Nanobody substitutions against a Paraglaciecola DUF1488 protein

The starting design was a 113-residue nanobody modelled against a DUF1488 domain-containing protein from Paraglaciecola. All structures and all gains or losses in binding were computed, and none was checked by experiment.

Target sequence: MNQAIQILDGAVYKEDKQSLEIQALNSGQLIYCYINGADTKTLLSLYANHQFNIEELLETLIENEQMDNEGQIHLHIDQFT

Starting nanobody: EVQLVESGGGVVQPGGSLRLSCVASRIPVSSLVMAWYRQTPGNQRDWLATIFRNGSELYADSVKGRFTVSRDNAKNTVYLQMNSLRPEDTALYYCRDPLNGYWGQGTLVTVSS

The two are predicted to dock like this:
């Protein structure tokens, strides 16, 4: 079965991570992506305003194995604003 | 209308260096996320590097250590410095704003002896 990357619906703010969490599947393996650096409202607004393009960015990073040692992607709101 | 114009491509020998430029019009490059891609005939565009608004950088493993992305706000330009070039780096190189979908026209790099 070929690799398939799918960004899942329902980004959620995680208080313990102080981050917006976006989940993705990479050939059935769950990948956690986090955006931090602002409050919940600001992070959700960023994602809503750029959702398609942020999802394409995450797909690119996953495809190019840009996950950290724990298999996660971490981004900061200042990278986008 | 925002436009991105790549330049700096050319013919260079293996082991050589080349600096590509991506000049933005009508918008400051400091307000953009800018990425470099390349494409060979018959293939999809391959992502190479991204420079984010805060200056952080990401690189594909195939170019890490050889290519460097940078930004000069005064010249409204993003650069791709390519060192230790190999024949497999021969491609049409594009810059793109991945958050807003803008593409440049591309600049051709040929690495050949």
């Amino acid at each position: 079965m070929n690799q398939a990357i799918q960004i899942l619906d329902g980004a959620v703010y995680k208080e313990d991570k102080q981050s917006l969490e976006i989940q993705a599947l990479n050939s059935g393996q769950l990948i956690y992506c986090y955006i931090n650096g602002a409050d919940t409202k600001t992070l959700l607004s960023l994602y809503a305003n750029h959702q398609f393009n942020i999802e394409e960015l995450l797909e690119t990073l996953i495809e190019n194995e840009q996950m950290d040692n724990e298999g996660q992607i971490h981004l900061h709101i200042d990278q986008f604003t | 209308e925002v436009q991105l114009v790549e330049s700096g491509g050319g013919v260079v020998q293996p082991g050589g260096s080349l600096r590509l430029s991506c000049v933005a019009s009508r918008i400051p490059v400091s307000s953009l996320v800018m990425a470099w891609y390349r494409q060979t005939p018959g293939n999809q565009r391959d992502w190479l590097a991204t420079i984010f608004r805060n200056g952080s950088e990401l690189y594909a493993d195939s170019v890490k250590g050889r290519f460097t992305v940078s930004r000069d706000n005064a010249k409204n330009t993003v650069y791709l410095q390519m060192n230790s070039l190999r024949p497999e780096d021969t491609a049409l190189y594009y810059c793109r704003d991945p958050l807003n979908g803008y593409w440049g026209q591309g600049t051709l790099v040929t690495v050949s002896s």

Residues are numbered sequentially along each chain, without an antibody numbering scheme. The nanobody sat across a helical face of the target and its C-terminal end. Framework Trp47 lay against target Thr60, Leu61, Asn64 and Gln66, while CDR2 covered target Asp78 to Thr81 and also reached Leu61 and Gln66. CDR3 met target Asn53, Glu56 and Phe80. Framework Asp61 sat near a like charge, target Glu65.

Substitutions always refer to the nanobody. Each mutant was built from, and compared with, the best design so far, called the reference.

Mutant 1. F52Y/R53F changed adjacent CDR2 residues. Phe52 had packed against target Gln79 and Phe80, while Arg53 had made a main-chain hydrogen bond with Gln79, rested on Phe80 and Thr81, and bonded to the Thr81 backbone. Predicted binding was much weaker, and no reliable pose emerged. The added hydroxyl may have fitted poorly beside target Phe80, or the new ring at 53 may have been too rigid.

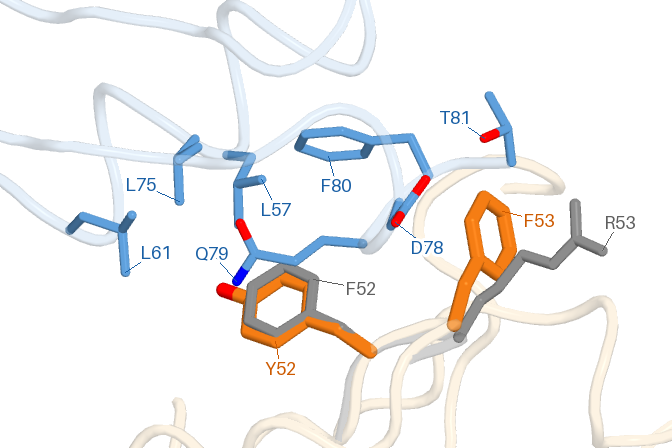
R53F and F52Y near target Gln79, Phe80 and Thr81, with old side chains in gray, new ones in orange and target residues in blue. These views use one predicted model apiece and draw its polar contacts as dashes; the text counts only contacts that most of the models share.

Mutant 2. F52Y/Y59N/L99M altered Phe52 along with CDR2 Tyr59, whose backbone bonded to target Gln66, and CDR3 Leu99, which packed on target Asn53 and Phe80 and made a backbone bond to Asn53. The combination was predicted to diminish binding sharply. The complex could not be placed with confidence, perhaps because two hydrophobic contacts with target Phe80 were disturbed at once.

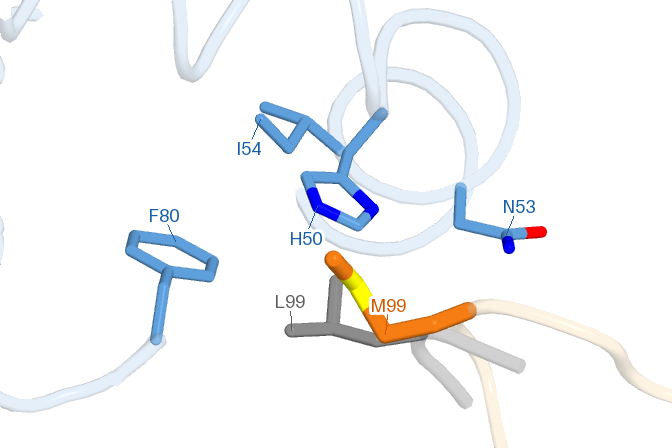
L99M beside target His50, Asn53, Ile54 and Phe80.

Mutant 3. R53H/L99V shortened both Arg53, at the target's C-terminus, and Leu99, against target Asn53 and Phe80. Predicted binding was far weaker, with no dependable pose. Valine may have fallen short of the surface leucine covered, and histidine could hardly reproduce arginine's reach.

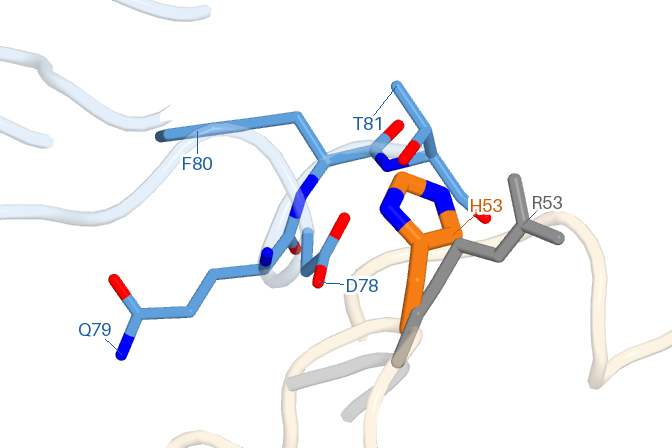
R53H with target Asp78, Gln79, Phe80 and Thr81.

Mutant 4. F52M/L99Y put a flexible chain in place of the Phe52 ring and a ring in place of Leu99, both neighbours of target Phe80. This was predicted to diminish binding greatly, and the docking became uncertain. Both replacements could in principle pack on a greasy surface, so shape probably mattered as well as hydrophobicity.

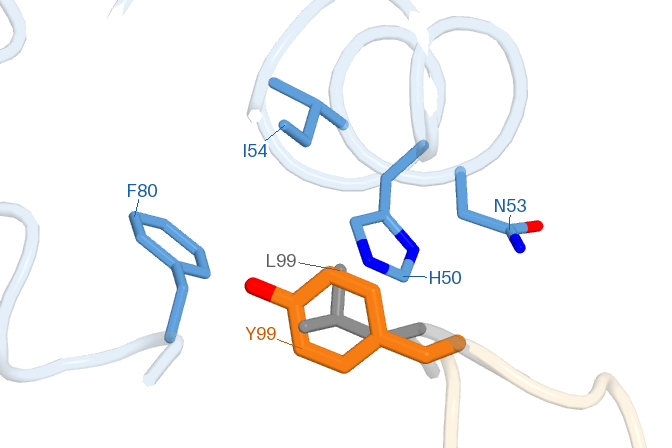
L99Y among target His50, Asn53, Ile54 and Phe80.

Mutant 5. F52T/S56Y/N100T removed the Phe52 ring, enlarged CDR2 Ser56, which hydrogen-bonded to target Gln79, and replaced CDR3 Asn100, which only grazed target Asn53. Much weaker binding was predicted, without a trustworthy pose. Threonine offered little packing surface, and tyrosine would have carried its hydroxyl well beyond the position of serine's.

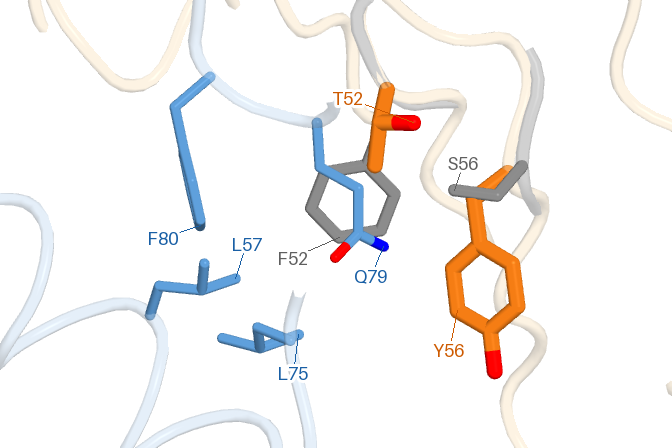
S56Y and F52T near target Leu57, Leu75, Gln79 and Phe80.

Mutant 6. R53I/N54D replaced Arg53, on target Gln79 to Thr81, and its CDR2 neighbour Asn54, which lay against target Asp78 and Gln79. The pair was predicted to boost binding and became the reference. Ile53 kept the main-chain bond to Gln79 and packed along all three terminal residues, though the bond to Thr81 was gone. Asp54 retained asparagine's contacts, despite bringing a negative charge near target Asp78. Aliphatic packing at 53 may have helped, but the two effects could not be separated.

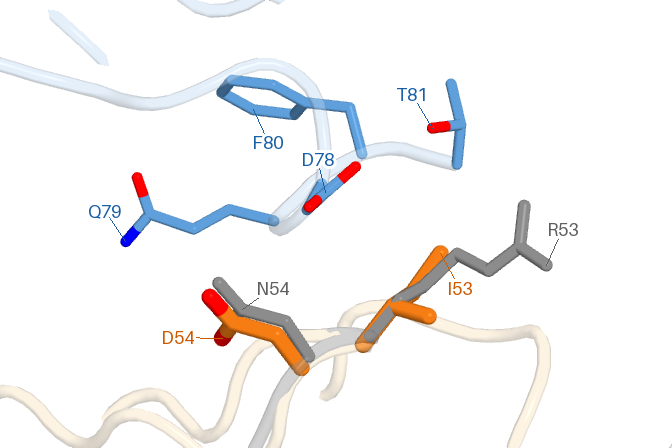
R53I and N54D alongside target Asp78 to Thr81.

Mutant 7. S56Q/Y59T/N100L changed Ser56 and Tyr59, the hydrogen-bond partners of target Gln79 and Gln66, and Asn100, now brushing target His50 and Asn53. Predicted binding was substantially weaker, and no convincing complex formed. Glutamine may have been too long to preserve serine's bond, while a β-branched residue at 59 could have shifted the backbone.

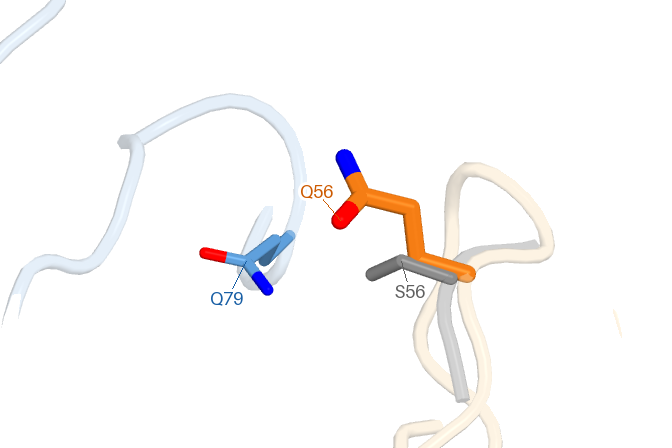
S56Q next to target Gln79.

Mutant 8. I53L/S56K/Y59I exchanged Ile53, on target Gln79 to Thr81, for its isomer and again replaced the residues bonded to target Gln79 and Gln66. The set was predicted to diminish binding severely. Leu53 kept isoleucine's contacts, but Lys56 merely skimmed target His74 and Gln79, Ile59 scarcely reached Gln66, and nanobody Asp54 no longer packed on target Asp78. The lost hydrogen bonds at 56 and 59 were the likelier cause.

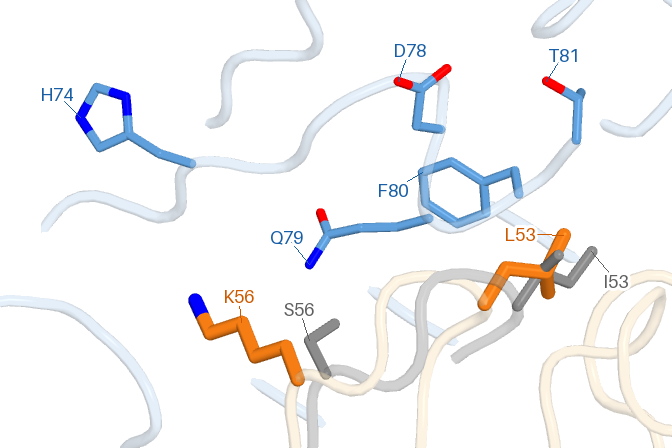
I53L and S56K with target His74 and Asp78 to Thr81.

Mutant 9. L32I/I53K/P98V involved CDR1 Leu32, which had no steady target contact, Ile53 on the target's terminal residues, and CDR3 Pro98, which lightly touched target Asn53. Predicted binding was much stronger, and all three substitutions were carried forward. Lys53 preserved the packing and main-chain bond and added a hydrogen bond to the backbone of target Phe80. Val98 brushed target Asn53 and Leu57, while Ile32 stayed out of the interface. Lysine's aliphatic stem and polar tip plausibly suited this site, although removing the proline may also have relaxed CDR3.

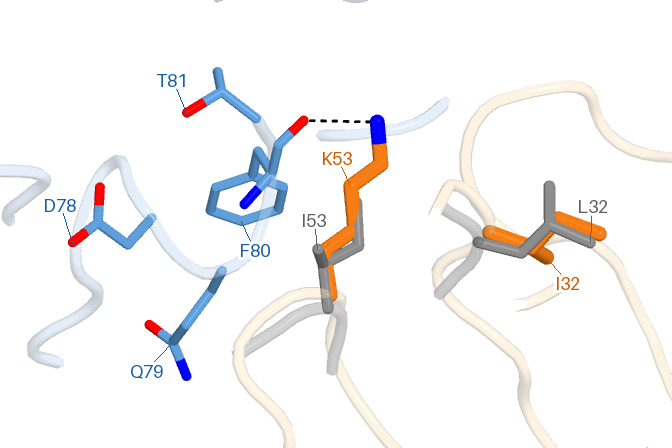
I53K and L32I, shown with target Asp78 to Thr81.

Mutant 10. F52T/K53Y took the ring from Phe52, against target Gln79 and Phe80, and introduced one at Lys53, which bonded to the backbones of both. A large drop in binding was predicted, and the pose was unresolved. A ring at 53 apparently could not stand in for one at 52, and it probably cost lysine's extra bond too.

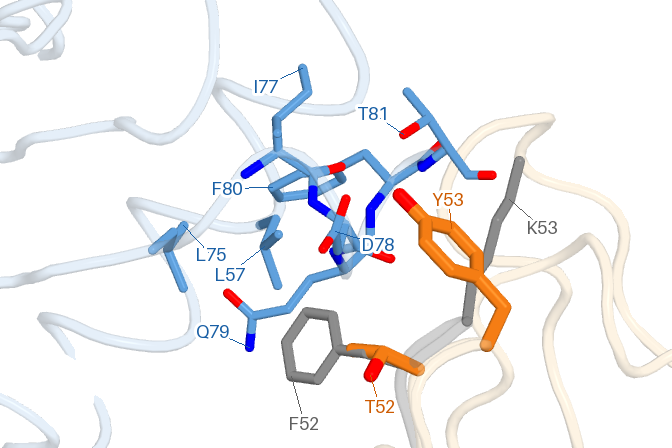
K53Y and F52T near target Leu57, Leu75 and Ile77 to Thr81.

Mutant 11. K53P/R96I/L99V changed Lys53 at the target's C-terminus, CDR3 Arg96, which formed a salt bridge with target Glu56, and Leu99, now packed on target His50 and Phe80 and bonded to Asn53. Predicted binding was far weaker, and the nanobody adopted a different pose. Pro53 and Ile96 made no lasting contact, and Val99 only grazed target Asn53. Proline lacks a backbone NH and isoleucine cannot pair with a carboxylate, so both loops probably lost anchors.

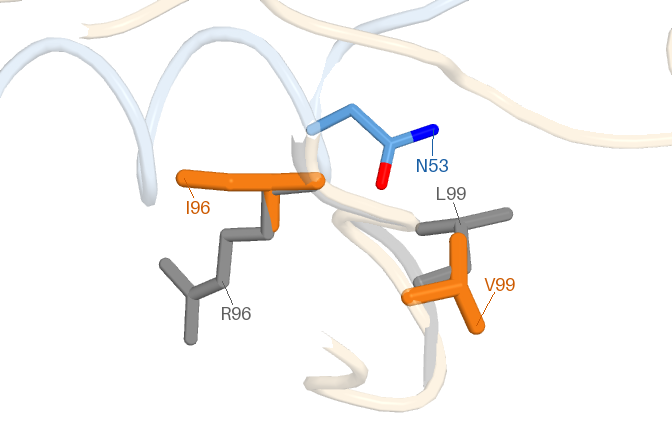
L99V and R96I with target Asn53.

Mutant 12. F52L/L58F/R96I swapped the residue types of Phe52, on target Gln79 and Phe80, and CDR2 Leu58, on target Leu61, and removed the Arg96 salt bridge to target Glu56. These changes were predicted to diminish binding markedly, leaving no credible pose. The swap conserved composition but may have spoiled the fit, and target Glu56 was again denied a polar partner.

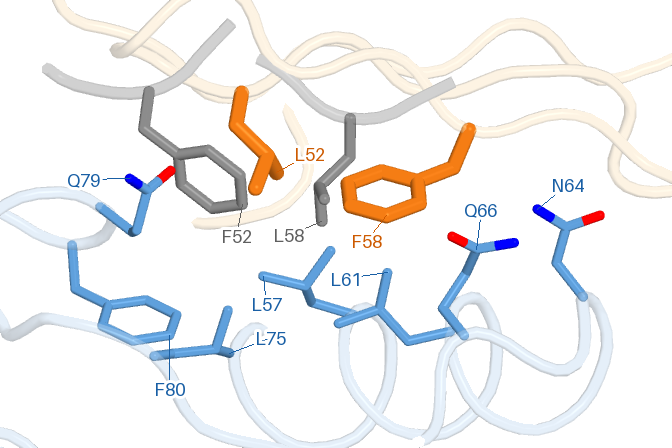
F52L and L58F near target Leu57, Leu61, Gln66 and Phe80.

Mutant 13. R96S/G101K removed the charge paired with target Glu56 and added one at CDR3 Gly101, which had just touched target Asn53. Predicted binding was much weaker, and the model settled on no clear arrangement. Serine was probably too short to reach the glutamate, and lysine may have crowded the loop where glycine had left room.

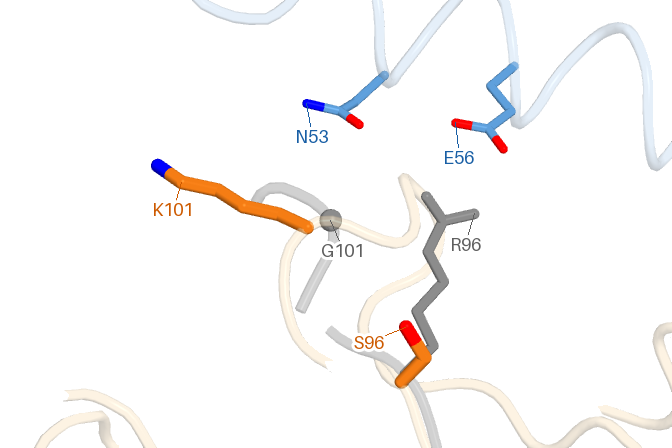
G101K and R96S beside target Asn53 and Glu56.

Mutant 14. E57I/R96Y replaced CDR2 Glu57, which had no persistent target contact, and Arg96, the salt-bridge partner of target Glu56. Predicted binding was stronger, making this the new reference. Tyr96 both hydrogen-bonded to Glu56 and packed against it, and the backbone bond to target Asn53 passed from Leu99 to Val98. A long side chain with a hydrogen-bond donor thus seemed sufficient at 96, even without a charge. Ile57 remained clear of the target, though an indirect contribution could not be excluded.

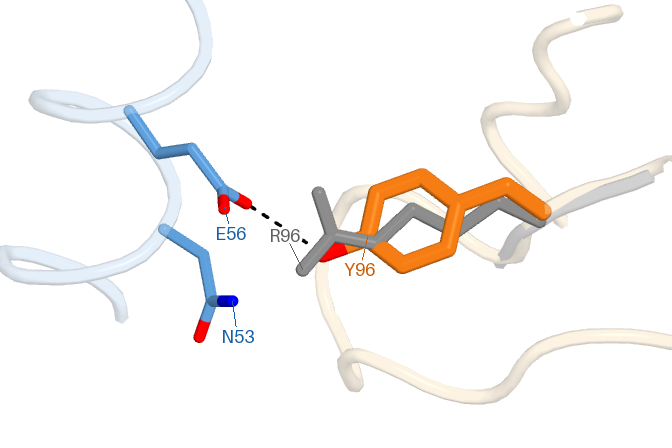
R96Y with target Asn53 and Glu56.

Mutant 15. K53I/L58R/Y96R restored earlier residues in place of Lys53, on target Gln79 to Thr81, and Tyr96, on target Glu56, and put a charge at Leu58, against target Leu61. The mutant was predicted to diminish binding greatly and yielded no secure pose. Ile53 and Arg96 had coexisted in a well-defined complex, so arginine against a hydrophobic partner was the main suspect, though both reversions may have added to the loss.

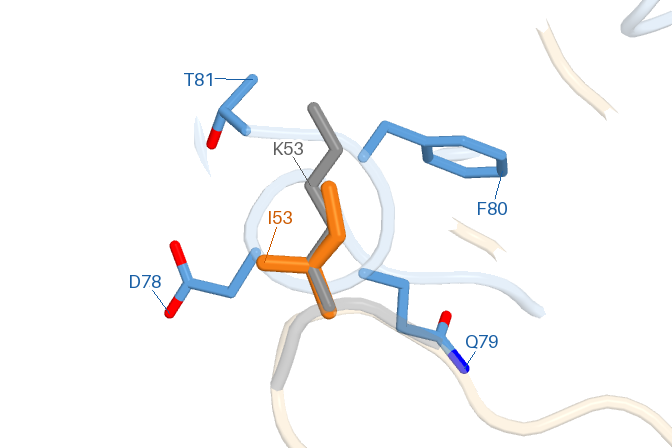
K53I along target Asp78 to Thr81.

Mutant 16. F52L/L58N shrank Phe52, which now packed on target Leu57 as well as Gln79 and Phe80, and made Leu58 polar where it met target Leu61. Far weaker binding was predicted, with the nanobody's placement in doubt. Both substitutions likely reduced coverage of the target's hydrophobic patch.

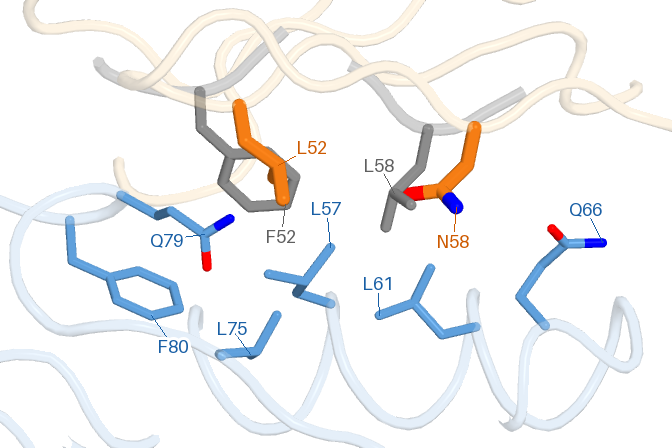
F52L and L58N near target Leu57, Leu61, Gln79 and Phe80.

Mutant 17. L58P/V98S replaced Leu58, on target Leu61, and Val98, which packed on target Leu57 and made the backbone bond to Asn53. Predicted binding was much weaker, and the pose shifted. Pro58 held no steady contact, and Ser98 only brushed target Gln79. Proline may have distorted the CDR2 strand, while serine gave up valine's nonpolar surface.

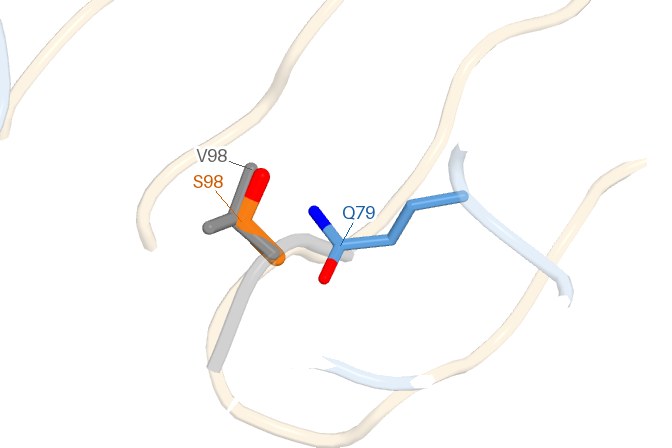
V98S with target Gln79.

The best design was mutant 14, which differed from the start by L32I/R53K/N54D/E57I/R96Y/P98V. Its modelled interface was confident, and its predicted binding was much stronger than that of the starting nanobody.

Final nanobody: EVQLVESGGGVVQPGGSLRLSCVASRIPVSSIVMAWYRQTPGNQRDWLATIFKDGSILYADSVKGRFTVSRDNAKNTVYLQMNSLRPEDTALYYCYDVLNGYWGQGTLVTVSS

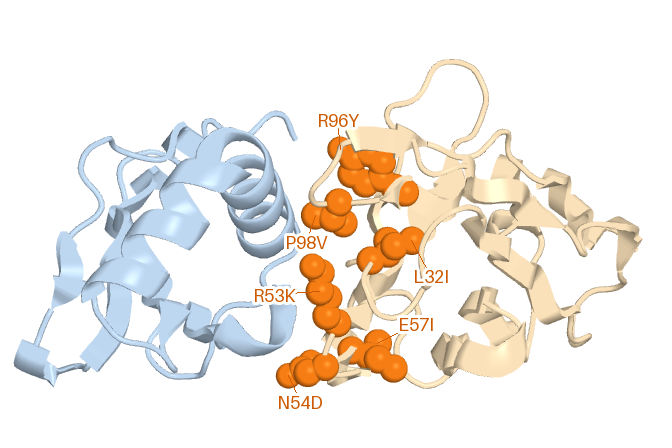
The final complex, with the target in pale blue, the nanobody in pale orange and side chains that differ from the start as orange spheres.

For this target, the predictions favored well-fitted hydrophobic side chains over its Leu57, Leu61 and Phe80. The nanobody supplied Phe52, Leu58, Val98 and Leu99, supported by Trp47, which was never varied. Around that core, they favored lysine at 53 to pack along the target's C-terminus and bond to its backbone, a small serine at 56 for target Gln79, and tyrosine at 96 for target Glu56. Backbone bonds from nanobody residues 53, 59 and 98 to target Gln79, Gln66 and Asn53 completed the interface, and aspartate was accommodated at 54.

The predictions disfavored every mutant that replaced Phe52, Ser56, Leu58, Tyr59 or Leu99, as well as those with a ring or proline at 53, or isoleucine or serine at 96. Because substitutions always came in groups, these preferences remain inferences about individual positions, best treated as a guide to what to keep and what to test singly.